Mutations in a nanobody directed at a Bacillaceae cytoplasmic protein

A phenylalanine, the only aromatic residue of the site, stood out on a surface of strands and glycine-rich loops otherwise lined largely by isoleucines, glutamates and arginines. This surface belonged to the target, a cytoplasmic protein from Bacillaceae, and the binder was a 123-residue nanobody. All structures and binding outcomes described here were computed rather than measured.

Target sequence: MTKEKNKNLKVIGEGSYPGGDYEKIKVIGRGEIFEDVCSQETKIIGEYHIKGKATMEHVHVTGKLSIDEELNSNRIKVIGELNVRKSMKANTLDMRGFLNGAGNVELEKMSLKGGFNITELLNVGDLQANLQVAPSKVGEIGGEKIIIKSRSFLKRSYTLEAEVIEGDKIYLEHTTAKIVRGNDIEIGPNCHIDKVEYRSTFTNKEKNSKNILQVNQI

Starting nanobody: QLQLQESGPGLVKPSETLSLTCTVSGGSIESSHLNWGWIRQPPGKGLEWIGDIDYSGKTNYNPSLENRVTISVDTSKNQFSLKLSSVTAADTAVYYCARVVVIYGGGRLFDVRGQGTLVTVSS

Predicted structure:
Amino acid sequence: MTKEKNKNLKVIGEGSYPGGDYEKIKVIGRGEIFEDVCSQETKIIGEYHIKGKATMEHVHVTGKLSIDEELNSNRIKVIGELNVRKSMKANTLDMRGFLNGAGNVELEKMSLKGGFNITELLNVGDLQANLQVAPSKVGEIGGEKIIIKSRSFLKRSYTLEAEVIEGDKIYLEHTTAKIVRGNDIEIGPNCHIDKVEYRSTFTNKEKNSKNILQVNQI
Amino acid sequence: QLQLQESGPGLVKPSETLSLTCTVSGGSIESSHLNWGWIRQPPGKGLEWIGDIDYSGKTNYNPSLENRVTISVDTSKNQFSLKLSSVTAADTAVYYCARVVVIYGGGRLFDVRGQGTLVTVSS
Repeated sequence: MTKEKNKNLKVIGEGSYPGGDYEKIKVIGRGEIFEDVCSQETKIIGEYHIKGKATMEHVHVTGKLSIDEELNSNRIKVIGELNVRKSMKANTLDMRGFLNGAGNVELEKMSLKGGFNITELLNVGDLQANLQVAPSKVGEIGGEKIIIKSRSFLKRSYTLEAEVIEGDKIYLEHTTAKIVRGNDIEIGPNCHIDKVEYRSTFTNKEKNSKNILQVNQI
Repeated sequence: QLQLQESGPGLVKPSETLSLTCTVSGGSIESSHLNWGWIRQPPGKGLEWIGDIDYSGKTNYNPSLENRVTISVDTSKNQFSLKLSSVTAADTAVYYCARVVVIYGGGRLFDVRGQGTLVTVSS
């Protein structure tokens, strides 16, 4: 670390700012940081774009945050939209809205009311999602506990499309997948799965037994 | 701390215009790049989005209400307003003003809202 104290960035309005090491970033408005940035605390109300890599310990966004490179963090809370053009890693993501990830997303815990589009891998210890807002899509989900629900008071429901979902304990609703693999797998309503491979237990709560093409114990 | 407070008459006669004002404190409508809007909850029913407006006056309305709704902003007073014309008993609801985050696909999230005000439409 440097011998000097880190500086603060406080922005109200619009602008373009350099990167560097900050203790606190507080933004109300619209703008960008055009280089790599590090911070301990970041609060954004509005729309912000980081063109470099972001290393942000605690992040709180209301609005839209877009990052052209990687995001490394500890705790992230977003009400709105988070877009990361490369890989993303954090301990926790708590989100209401929509996550776009063009690279791998690695988290210990993810709590989401909304949707996500993750091109490659979502690797997460504990995933809890209530599908809302828009359809979700992912290449692969890997994890320990994976819970996908689609519970809304409106008649509209939202879906998840995945190639592979693999974990220890898996519960799915409104999910289409080619392969679901794990120890304990429970399939709820409105799922369409080509193959389930389970080690310990498998339950299909869907009354229509044609929602899963193949079930094998492994 | 951002706070929103609704004000206006709690009783409106059928066929008249419902008019409400939201006063924003602890933040500025003009400096935010978020929207400001109105939602309502009829008795025993879910929340319904009415519409929202940005500081420049660009409006977005629920299609089911758009022919009766006007939302306006007064940045000098840090206020925004709702007018709903030709009301009926079906417009009886708790009305909330809110800060609105517009997201992917046109979705709306309401991150801060007021306490709500009951408006009854009755003769």

Residues were numbered sequentially along each chain, not by an antibody scheme. The starting nanobody engaged the target through two loops. In CDR1, His33 hydrogen-bonded to target Glu14 and lay against Gly29 and Arg30. In CDR3, Val101 rested on target Gly63, Ile103 on Gly80, Gly97 and Val133, and Tyr104 on Phe98 and Ala134. Further along that loop, Leu109 met target Ile79 and Arg96, and Asp111 met Thr62 and Ile79. Each mutant was built from and compared with the current lead, initially this starting design.

(1) Following V101I in CDR3, the binder was predicted to bind less tightly. Val101 had rested on target Gly63, whereas the mutant could not be placed on the target with confidence. No contacts were therefore available to explain the cost of one extra carbon, and the starting design remained the current lead.

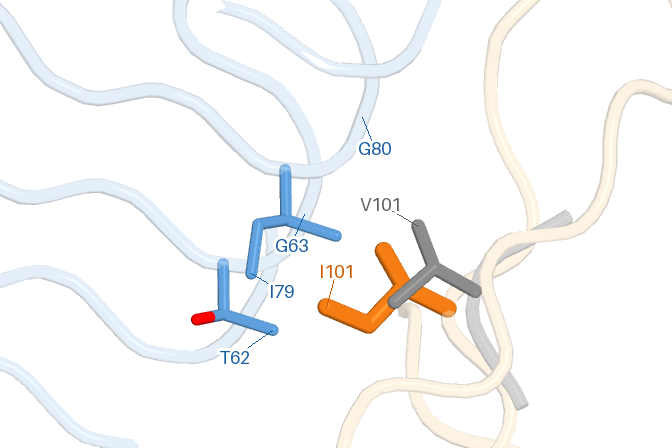
V101I laid onto the earlier design's pose beside target Thr62, Gly63, Ile79 and Gly80, with the old side chain gray, the new one orange and target residues blue. The close-ups each come from a single predicted structure, whose polar contacts are dashed; only those that persist from model to model count as bonds in the text.

(2) The CDR3 mutation Y104W was computed to be affinity-lowering. Tyr104 had lain against target Phe98 and Ala134, but the tryptophan mutant gave no reliable binding mode. The larger indole ring may have been difficult to accommodate there. Tyrosine was retained.

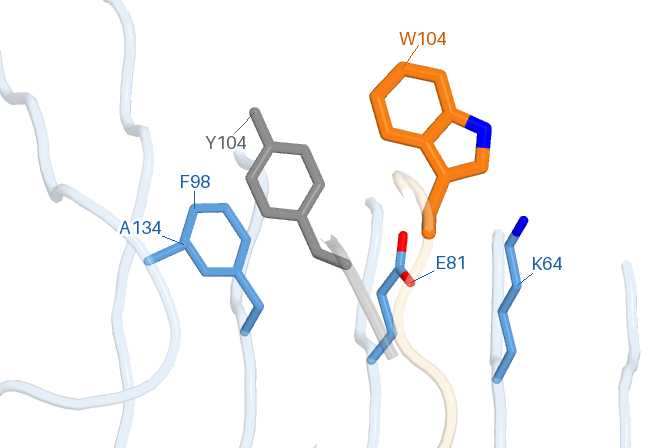
Y104W with target Lys64, Glu81, Phe98 and Ala134.

(3) For the binder carrying Y104H, the modelled association was favored over that of the current lead. His104 gave up the tyrosine's contacts with target Phe98 and Ala134 and formed a backbone hydrogen bond to Glu81, while binder Leu109 left target Arg96. Because the new bond involved the backbone, the smaller ring may have helped by letting the loop settle differently. Y104H was carried forward.

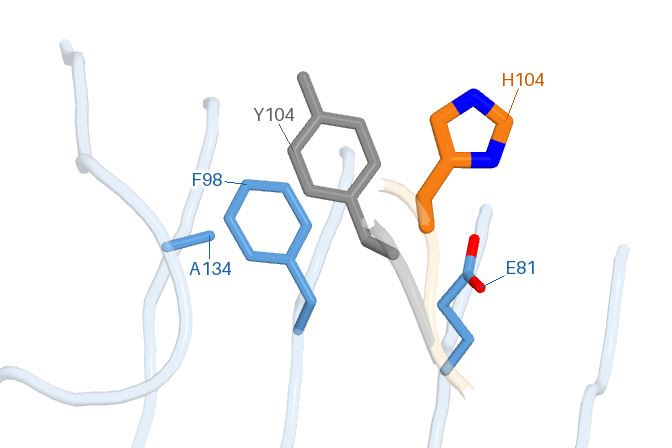
Y104H with target Glu81, Phe98 and Ala134.

(4) Once S32I was introduced into CDR1, the nanobody became a weaker binder in the prediction. Ser32 had grazed target Gly29 and Ile45, whereas Ile32 grazed only Gly29, and the nanobody shifted on the target. Binder Leu47, Leu109 and Phe110 gained contacts with target Phe153, Arg96 and Leu154, respectively, but His33 lost target Gly29 and Leu109 lost target Ile79. The new contacts apparently did not compensate for the displacement, and the mutation was dropped.

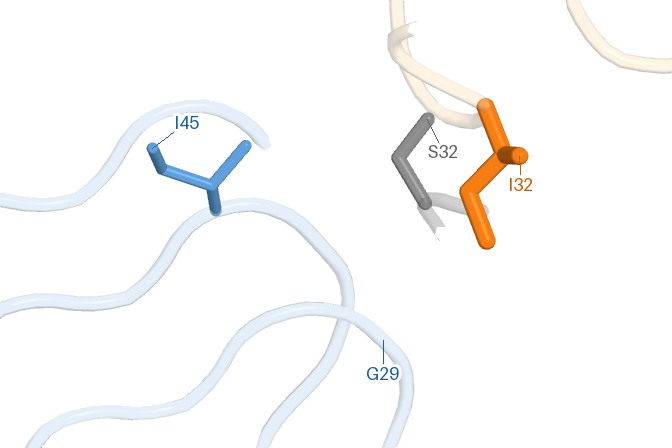
S32I with target Gly29 and Ile45.

(5) There was reason to expect that S32E made binding stronger. Glu32 packed against target Ile45, which serine had only brushed. Binder His104 also gained contact with target Phe98, and Leu109 returned to target Arg96. Although glutamate is charged at its tip, its two methylene groups can lie against a hydrophobic neighbor, which may explain the fit. S32E joined Y104H in the current lead.

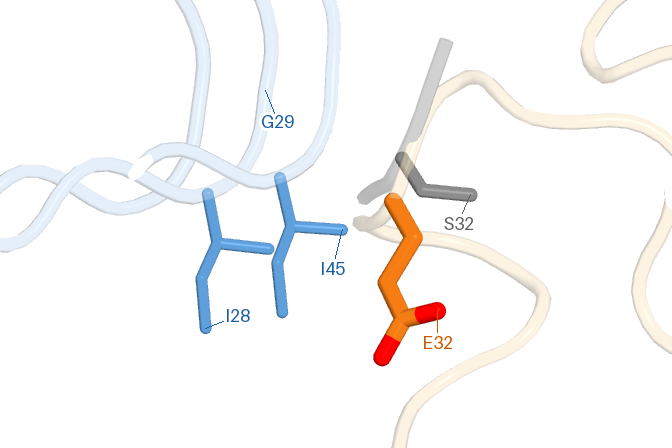
S32E with target Ile28, Gly29 and Ile45.

(6) Following S31T in CDR1 and R99L in CDR3, the binder was predicted to hold the target less tightly. Ser31 had skimmed target Ile12, Ile28 and Gly29, and Thr31 settled on Ile28. Leu99, like the arginine before it, made only marginal contact with target Ile45 and Thr62. Binder Leu2 gained contact with Ile45 while Glu32 lost it and approached the like-charged target Glu14, and His33 lost its packing against target Glu14 and Gly29. Repulsion and a loosened CDR1 were plausible causes, though neither mutation could be blamed individually. Both were discarded.

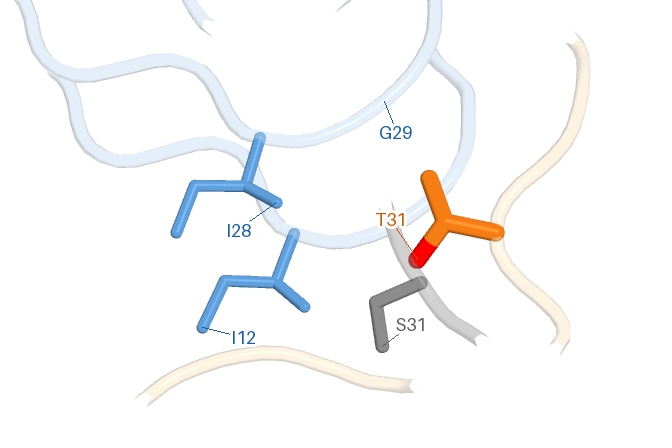
S31T with target Ile12, Ile28 and Gly29.

(7) The CDR1 double mutation S31L and L34I was computed to be strongly affinity-lowering. Ser31 had lightly touched target Ile12, Ile28 and Gly29, as had Leu34 target Ile45, Gly46, Thr62 and Gly63. The mutant had no dependable placement, so its contacts could not explain the loss, and the two effects could not be separated. Neither mutation was kept.

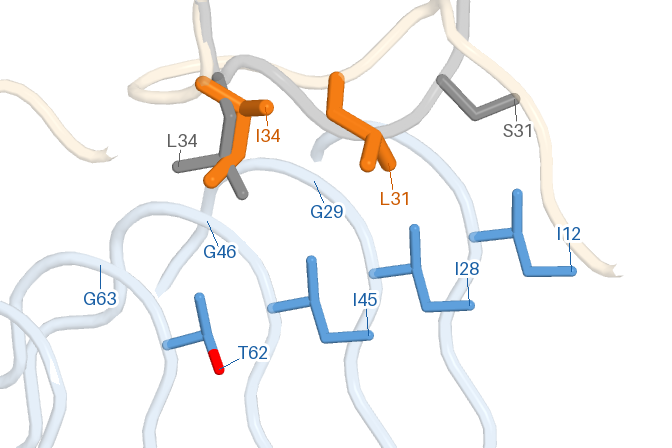
L34I and S31L laid onto the earlier design's pose, with target Ile12, Ile28, Gly29, Ile45, Gly46, Thr62 and Gly63.

(8) For the binder carrying E32D, the predicted association was disfavored relative to the current lead. Asp32 still lay against target Ile45, but binder His104 lost contact with target Phe98. Since the charge was unchanged, glutamate's extra length seemed to matter, perhaps in setting how the nanobody sat across the site. Glu32 stayed.

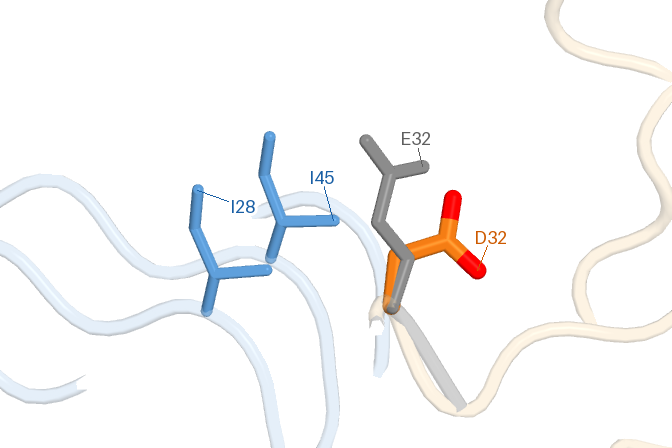
E32D with target Ile28 and Ile45.

(9) With V101L introduced, the nanobody was modelled as neither an appreciably tighter nor a weaker binder. Val101 contacted target Gly63 and Ile79 in the current lead, and Leu101 kept Ile79 while exchanging Gly63 for Thr62. This appeared to be a roughly even trade, and valine was left in place.

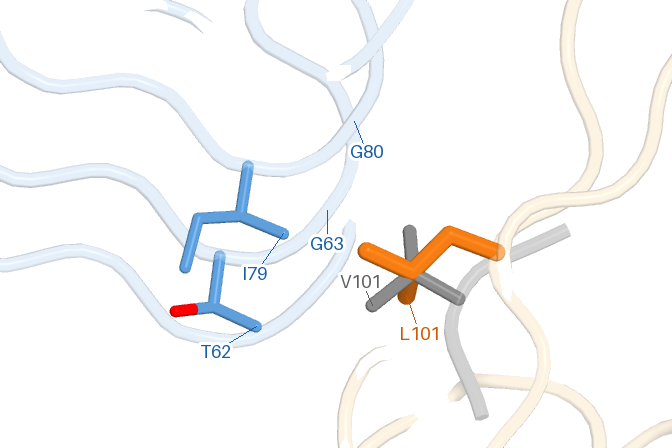
V101L with target Thr62, Gly63, Ile79 and Gly80.

(10) L34Y was expected to make binding far weaker. Leu34 had made glancing contacts with target Ile45, Gly46, Thr62 and Gly63, and the tyrosine mutant yielded no trustworthy complex. A rigid ring may have crowded these glycine-containing loops or distorted CDR1, suggesting that even a lightly engaged position can be sensitive to shape. Leu34 was retained.

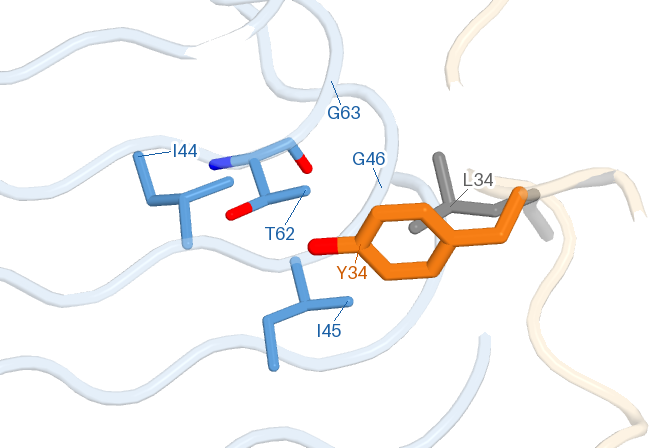
L34Y laid onto the earlier design's pose, with target Ile44, Ile45, Gly46, Thr62 and Gly63.

(11) Following V101I, now made alongside S32E and Y104H, the binder was predicted to bind more tightly. Ile101 contacted target Gly63 and Ile79 just as valine had, and binder Leu109 lost target Arg96. The extra carbon may have filled the space beside Ile79 better, although the contacts alone did not explain the gain. The same mutation had been unfavorable in mutant 1, so its effect depended on one or both of the intervening changes. V101I entered the current lead.

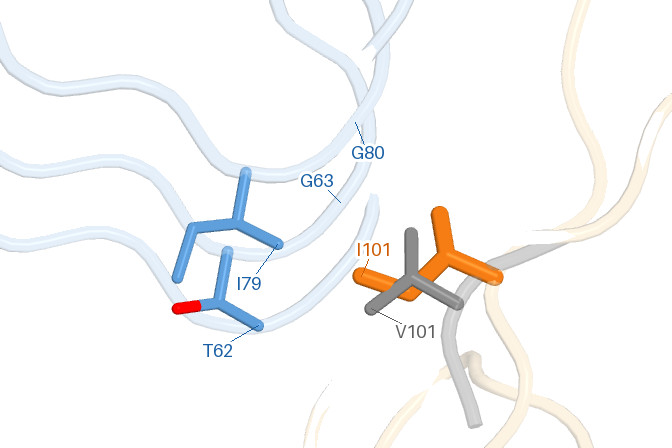
V101I with target Thr62, Gly63, Ile79 and Gly80.

(12) The CDR2 mutation Y55H was computed to be roughly affinity-preserving. Tyr55 had scarcely reached target Glu14, and His55 made no persistent contact with the target. The position probably contributed little with either ring, and the current lead was unchanged.

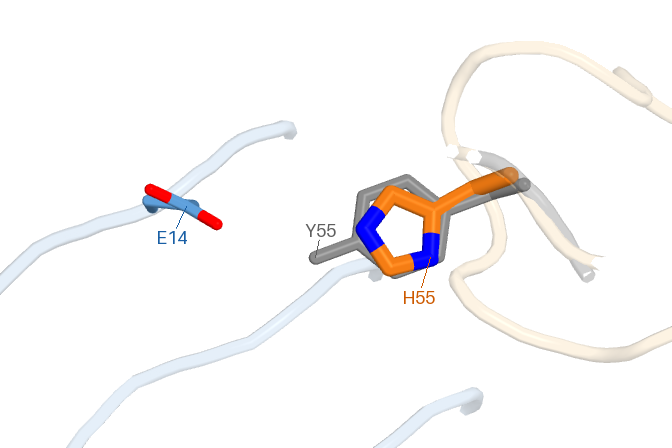
Y55H with target Glu14.

(13) For the binder carrying S31F in CDR1 and G107A in CDR3, the modelled association was favored over that of the current lead. Phe31 packed against target Ile12, where serine had only skimmed Ile12, Ile28 and Gly29. Ala107 rested on target Val133, which glycine had hardly reached. Each added nonpolar surface against an aliphatic side chain, but neither was tested alone, so the credit could not be divided. Both were carried forward.

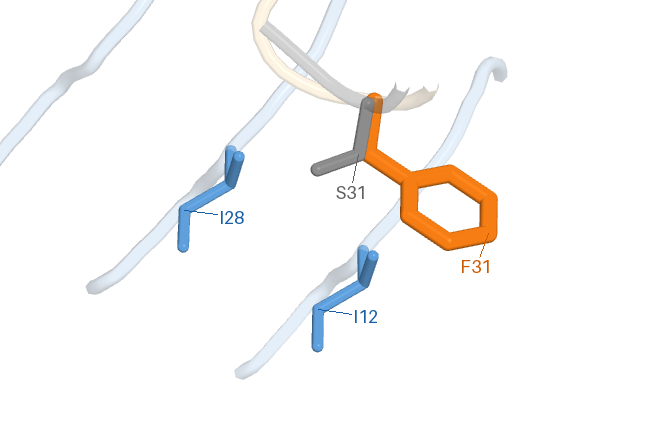
S31F with target Ile12 and Ile28.

(14) Once F31Y and I103R were introduced, the nanobody became a far weaker binder in the prediction. Phe31 had lain on target Ile12, and Ile103 had nestled among target Gly80, Glu81, Gly97 and Val133. The mutant's position on the target was uncertain. A long, charged arginine may have fitted poorly despite the nearby Glu81, but the added hydroxyl at position 31 could also have contributed. Both mutations were dropped.

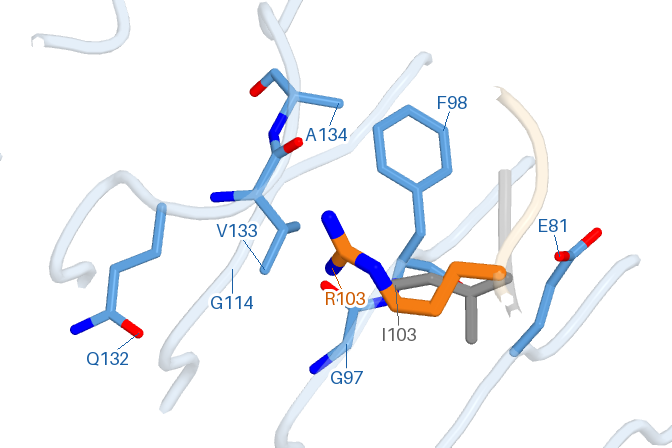
I103R laid onto the earlier design's pose, with target Glu81, Gly97, Phe98, Gly114, Gln132, Val133 and Ala134.

(15) There was reason to expect that D111L in CDR3 made binding weaker. Asp111 had brushed target Thr62, Ile79 and Arg96, whereas Leu111 kept no consistent contact. Binder Leu34 and Arg99 gained contacts with target Thr62, and Ile101 with target Gly80. Loss of a loose electrostatic attraction to Arg96, or of support for the loop's shape, may have outweighed these gains. Asp111 was kept.

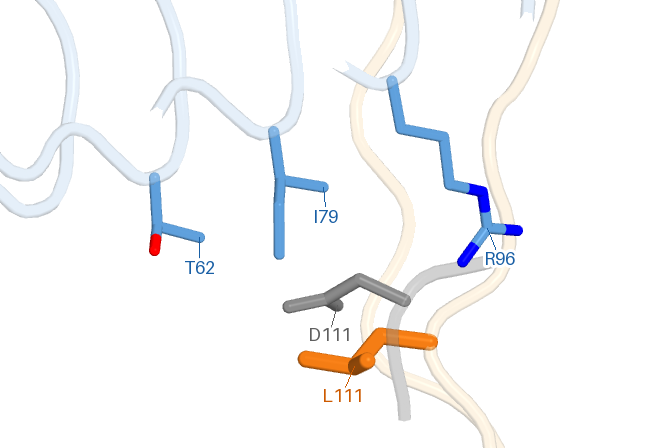
D111L with target Thr62, Ile79 and Arg96.

The best design overall was mutant 13, which carried S31F, S32E, V101I, Y104H and G107A. It was predicted to bind far better than the starting nanobody, and its interface was modelled with confidence.

Final nanobody: QLQLQESGPGLVKPSETLSLTCTVSGGSIEFEHLNWGWIRQPPGKGLEWIGDIDYSGKTNYNPSLENRVTISVDTSKNQFSLKLSSVTAADTAVYYCARVIVIHGGARLFDVRGQGTLVTVSS

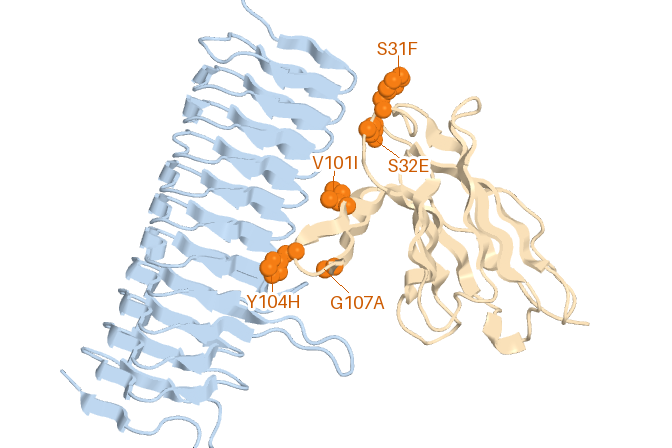
The whole final complex, with the target pale blue, the binder pale orange and the side chains that differ from the start shown as orange spheres.

Taken together, the predictions favored a binder that covered the target's isoleucines and glycine-rich loops with closely fitted side chains. In CDR1, this meant glutamate at 32 against target Ile45, the unvaried His33 across Glu14, Gly29 and Arg30, and leucine at 34 over Gly46. In CDR3, it meant aliphatic residues: isoleucine at 101 on target Thr62, Gly63 and Ile79 once Glu32 and His104 were present, isoleucine at 103 among Gly80, Glu81, Gly97 and Val133, and the unvaried Leu109 on Ile79. Histidine was the preferred ring at 104, lying against target Phe98 with a backbone hydrogen bond to Glu81. Phe31 and Ala107, favored as a pair, added nonpolar contacts with target Ile12 and Val133.

The predictions disfavored isoleucine or aspartate at binder position 32, tyrosine at 34, tryptophan at 104 and leucine at 111, as well as the pairs S31T with R99L, S31L with L34I, and F31Y with I103R. They favored added hydrophobic bulk only where it appeared to fit without unseating the two loops.